# An antibody Fv against a helical face of ribonuclease Z

The binder covered a largely helical surface of ribonuclease Z from Flavobacteriia. Its light chain lay over a mostly hydrophobic patch, and its heavy chain over a neighboring lysine-rich stretch. All structures and changes in binding described here were computed, not measured.

Target sequence: MIIEKTDIATVIRNEKLSILDFFSNFSKNYAKFKNENLILDFSKSKGVDKENILLFLPIVKQHKNNGRSIVIILNEIEADNFPDEIIVVPTLVEGIDIIEMENIERDLGF

Starting Fv: VH: QVQLVQSGAEVKKPGASVKVSCKASGYTFTDDIMHWVRQAPGQGLEWMGETVSDDKESTYNEKFKGKATMTRDTSTSTAYMELSSLRSEDTAVYYCTIAITGDIDKDYWGQGTLVTVSS VL: DIVMTQTPLSLSVTPGQPASISCRSSQSVLKLVLSLFLEWYLQKPGQSPKLLIYKGSIRASGVPDRFSGSGSGTDFTLKISRVEAEDVGVYYCFQHFLVTGTFGQGTKLEIK

Numbering is sequential along each chain. The hydrophobic patch comprised target Phe23, Leu55, Pro58 and Ile59, and the basic stretch included Lys28, Lys32 and Lys34. Each round modified the incumbent, the best design so far, and was judged against it.

## The lysine-rich stretch and the hydrophobic patch

Round 1 combined heavy-chain D55N+T101V with light-chain F37H. Asp55 had formed a salt bridge with target Lys34 and a hydrogen bond to Asn35, Thr101 had hydrogen-bonded to Lys32, and Phe37 had rested against Phe23 and Ser27. The variant was predicted to engage the target far less strongly than the starting design. Asn55 bonded instead to the backbone of target Ala31, Val101 lay against Asn29 and Lys32, and His37 shifted to Ser24. The lost salt bridge and the more polar ring near Phe23 were both plausible costs.

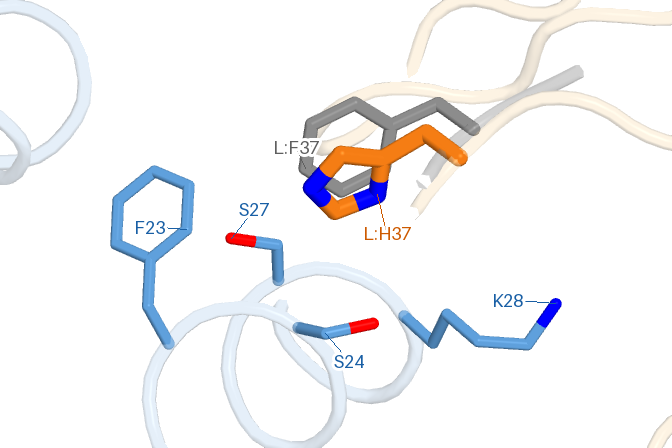
Light-chain F37H near target Phe23, Ser24, Ser27 and Lys28, with the old side chain gray, the new one orange and target residues blue. The close-ups each come from a single predicted structure, whose polar contacts are dashed; the description keeps to bonds found in a majority of the models.

Round 2 joined heavy-chain E50Y to light-chain L30Y+F97D. Glu50 had grazed target Ala31, while Leu30 and Phe97 had both contacted Phe23 and Pro58, with Leu30 also reaching Leu55 and Phe97 reaching Ser27. Affinity was expected to fall sharply. The complex could not be modelled reliably, so the new contacts were unknown. Burying an aspartate against a nonpolar patch would be costly, though this substitution was not isolated.

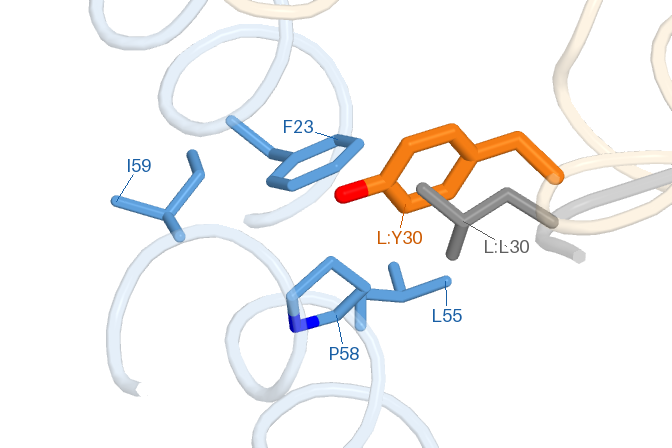
Light-chain L30Y with target Phe23, Leu55, Pro58 and Ile59.

Round 3 tested heavy-chain V52Q alone, replacing a valine that sat against target Ala31 and Lys32. In the prediction, it strongly disfavored complex formation. No dependable binding geometry emerged, but a longer, polar side chain probably suited this close nonpolar contact poorly.

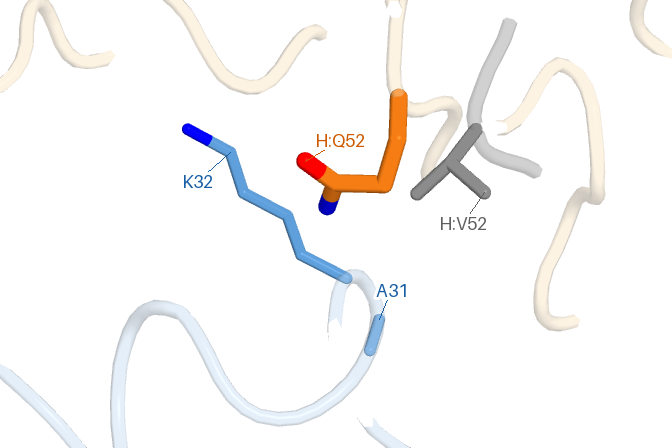
Heavy-chain V52Q with target Ala31 and Lys32.

## The helix from Phe23 to Lys32

Round 4 introduced light-chain F37I, removing the ring that met target Phe23 and Ser27. The computed effect on binding was favorable, and the variant became the incumbent. Ile37 itself only brushed Ser27. Light-chain Val33 and Leu36 moved onto Phe23 as Leu30 left both it and Leu55, and heavy-chain Ala99 replaced Ile104 against Lys28. A smaller nonpolar side chain may have let the surrounding loop settle better.

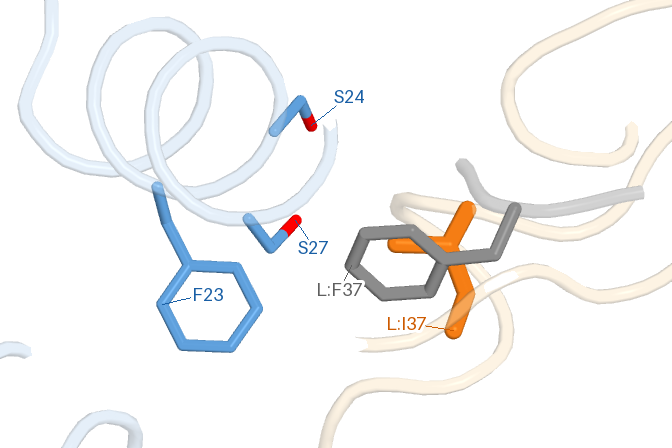
Light-chain F37I with target Phe23, Ser24 and Ser27.

Round 5 made heavy-chain A99T+T101L in CDR-H3, where Ala99 touched target Lys28 and Thr101 hydrogen-bonded to Lys32. Predicted binding went up, and both substitutions were carried forward. Thr99 stayed against Lys28, heavy-chain Ile104 returned to it, and Leu101 gave up the hydrogen bond to reach Ile3 and Asn29. Leucine may have gained nonpolar contact beyond the reach of the valine in round 1, although neither substitution could be credited alone.

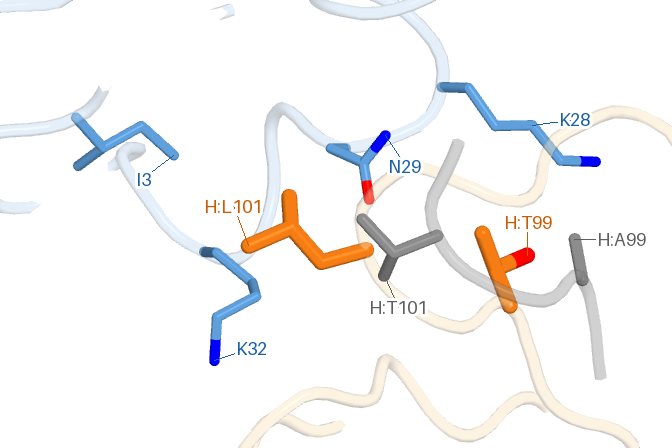
Heavy-chain A99T+T101L with target Ile3, Lys28, Asn29 and Lys32.

Round 6 paired heavy-chain D32N with light-chain F97Y. Asp32 had marginal contact with target Lys32, whereas Phe97 now nestled among Phe23, Ser27, Pro58 and Ile59. The modelled binder appeared to bind less tightly and was set aside. Asn32 remained peripheral, and Tyr97 only skimmed Phe23, Pro58 and Ile59. The added hydroxyl may have fitted the patch poorly, and removing a negative charge near Lys32 may have contributed.

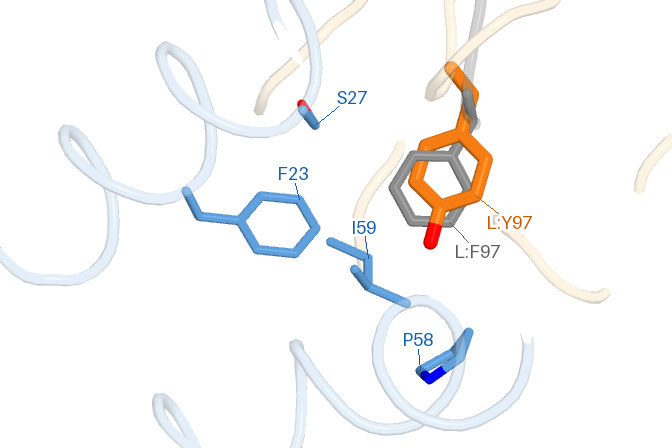
Light-chain F97Y with target Phe23, Ser27, Pro58 and Ile59.

Round 7 applied heavy-chain D31E+I33L. Asp31 by then made only slight contact with target Lys32, and Ile33 lay against Asn29, Ala31 and Lys32. The variant was predicted to engage the target about as strongly as the incumbent, which was retained. Leu33 kept the same partners, and Glu31 made a backbone hydrogen bond with Lys32. Both substitutions preserved side-chain character, which probably explained the tolerance.

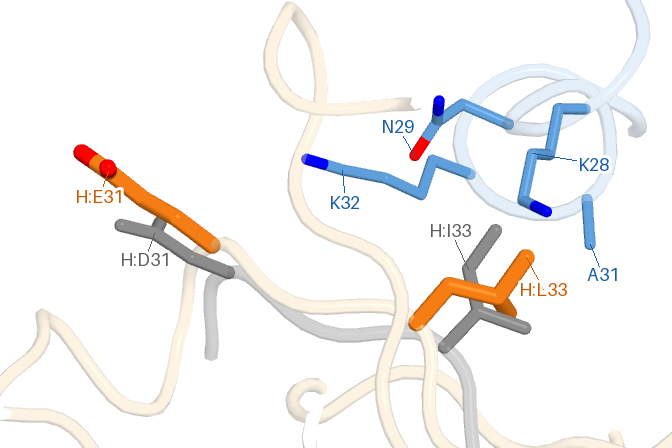
Heavy-chain D31E+I33L with target Lys28, Asn29, Ala31 and Lys32.

## CDR-L1 and the adjoining contacts

Round 8 tested light-chain L32P, at a leucine on the fringe of target Leu55. Affinity was expected to hold roughly steady, and the substitution was not adopted. Pro32 was equally marginal, suggesting that this side chain contributed little and that the loop could accommodate proline.

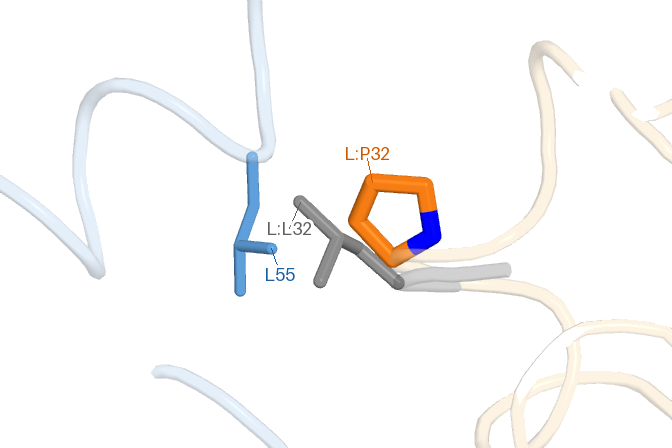
Light-chain L32P with target Leu55.

Round 9 introduced light-chain K31E+I37E. Lys31 had no persistent target contact, and Ile37 lightly touched Ser27. The pair was computed to disfavor complex formation strongly. Neither glutamate found a new partner, and light-chain Leu36 lost its contact with target Leu20 and its backbone hydrogen bond with Ser24. An unpaired charge at position 37, beside the hydrophobic patch, may have unsettled the loop, though the charge reversal at position 31 could also have mattered.

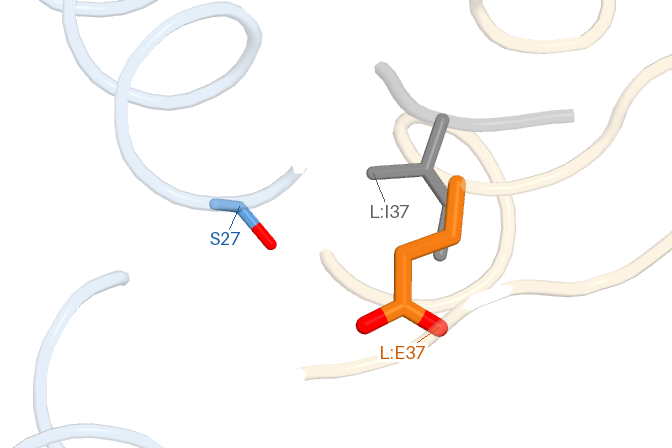
Light-chain I37E with target Ser27.

## Around Lys28 and Ala31

Round 10 combined heavy-chain T30I with light-chain E39K+V99I. Thr30 had a backbone hydrogen bond with target Lys32, Glu39 a salt bridge with Lys28, and Val99 a contact with Gln62. The predicted effect was strongly unfavorable. Ile30 and Lys39 made no lasting target contact, while Ile99 moved to Tyr30 and Ala31. Replacing the acidic partner of Lys28 with a like charge was the likeliest cost, and a new salt bridge from heavy-chain Asp31 to Lys32 did not compensate.

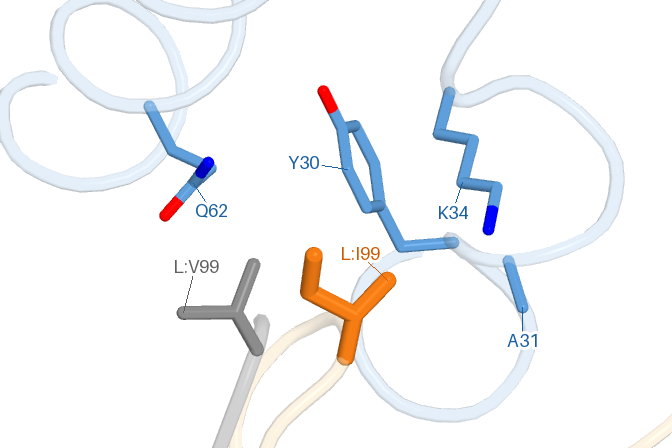
Light-chain V99I with target Tyr30, Ala31, Lys34 and Gln62.

Round 11 paired heavy-chain E50Y with light-chain E39W, replacing the glutamates that rested against target Ala31 and bridged to Lys28, respectively. Predicted binding was down by a wide margin. Tyr50 kept Ala31 and added a hydrogen bond to Lys34, and Trp39 lay along Lys28, which lost contact with heavy-chain Ile104. These aromatic contacts apparently could not replace two negative charges facing a basic surface.

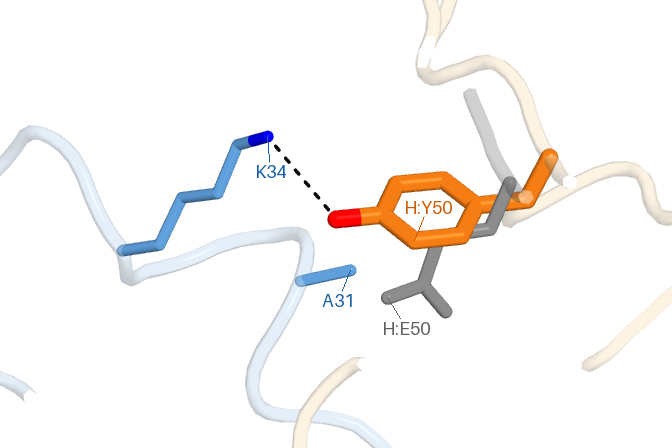
Heavy-chain E50Y with target Ala31 and Lys34.

## The hydrophobic contacts and their rim

Round 12 made heavy-chain V52I with light-chain F97L. Val52 had contacted target Ala31 and Lys32, and Phe97 had spanned Phe23, Ser27, Pro58 and Ile59. In the model, the binder appeared to bind less tightly. Ile52 kept the valine's partners, but Leu97 lost Pro58 and Ile59 and only grazed the others. Leucine was probably too small to fill the space, although a cost from V52I could not be excluded.

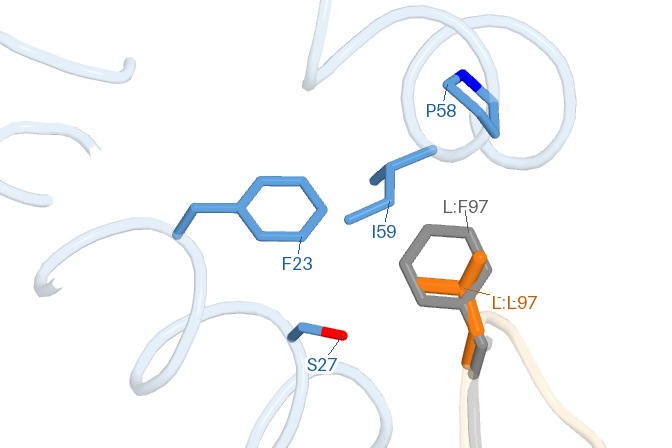
Light-chain F97L with target Phe23, Ser27, Pro58 and Ile59.

Round 13 joined heavy-chain D32N to light-chain L36I+L98A. Asp32 bordered target Lys32, Leu36 contacted Leu20 and Phe23 and had a backbone hydrogen bond with Ser24, and Leu98 touched Tyr30, Ile59 and Gln62. The variant was predicted to engage the target much less strongly than the incumbent. Asn32 stayed marginal, Ile36 exchanged Leu20 for Leu55, and Ala98 retained only Tyr30. Light-chain Phe97 also lost Phe23, so thinner coverage of the hydrophobic patch was a likely cause.

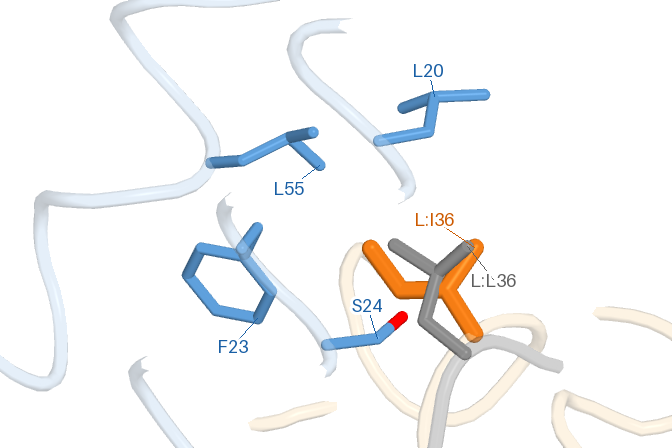
Light-chain L36I with target Leu20, Phe23, Ser24 and Leu55.

Round 14 introduced light-chain V29E+S35Y+G56A, at positions with no consistent target contact. Affinity was expected to rise, and the variant became the incumbent. Glu29 just reached target Pro58, Tyr35 just reached Leu20, and Ala56 stayed clear. Heavy-chain Lys56 gained a salt bridge with target Glu36 but also approached the like-charged Lys5. These contacts did not clearly explain the gain.

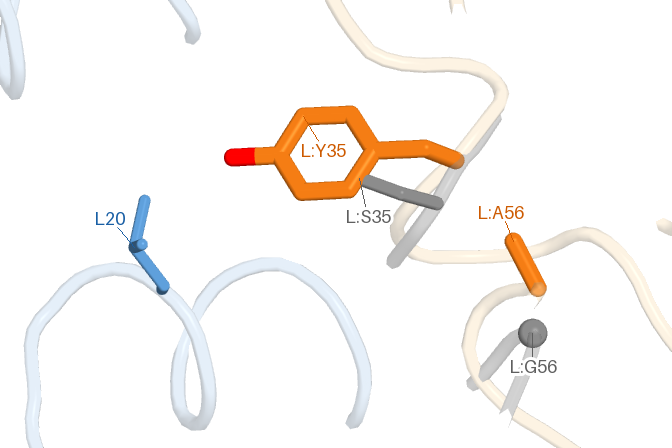
Light-chain S35Y+G56A with target Leu20.

## What the target favors

The best design carried heavy-chain A99T+T101L and light-chain V29E+S35Y+F37I+G56A. It was predicted to bind far better than the starting Fv, with a confidently modelled interface.

Final Fv: VH: QVQLVQSGAEVKKPGASVKVSCKASGYTFTDDIMHWVRQAPGQGLEWMGETVSDDKESTYNEKFKGKATMTRDTSTSTAYMELSSLRSEDTAVYYCTITILGDIDKDYWGQGTLVTVSS VL: DIVMTQTPLSLSVTPGQPASISCRSSQSELKLVLYLILEWYLQKPGQSPKLLIYKASIRASGVPDRFSGSGSGTDFTLKISRVEAEDVGVYYCFQHFLVTGTFGQGTKLEIK

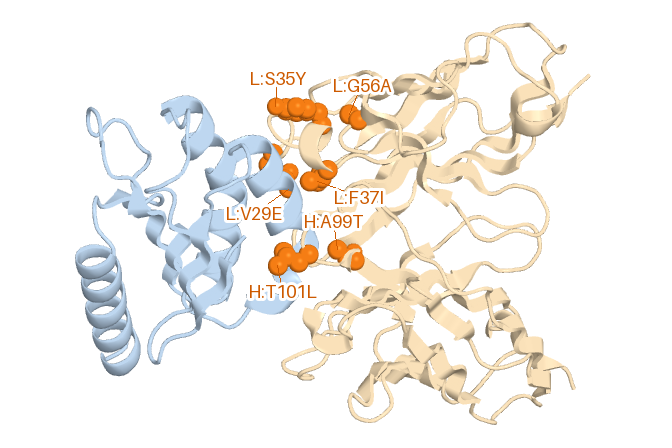
The final complex, with the target pale blue, the binder pale orange and side chains that differ from the start as orange spheres.

The predictions favored nonpolar coverage of target Leu20, Phe23, Leu55, Pro58 and Ile59, supplied by light-chain Leu30, Val33, Leu36, Phe97 and Leu98. Every variant replacing Phe97 fared worse, though always alongside other substitutions. At light-chain position 37, isoleucine was preferred to phenylalanine, and histidine and glutamate appeared only in designs predicted to bind much more weakly.

Along the basic stretch, the predictions favored keeping light-chain Glu39 opposite target Lys28 and compact nonpolar residues at heavy-chain positions 33 and 52 against Ala31 and Lys32. In CDR-H3, they favored Thr99 together with Leu101, which reached Asn29 and the target's N-terminus. The changes to avoid were glutamine at heavy-chain position 52 and, less certainly, removing acidic residues that face the lysines, adding charge within the hydrophobic patch, or shrinking the CDR-L3 side chains that cover it.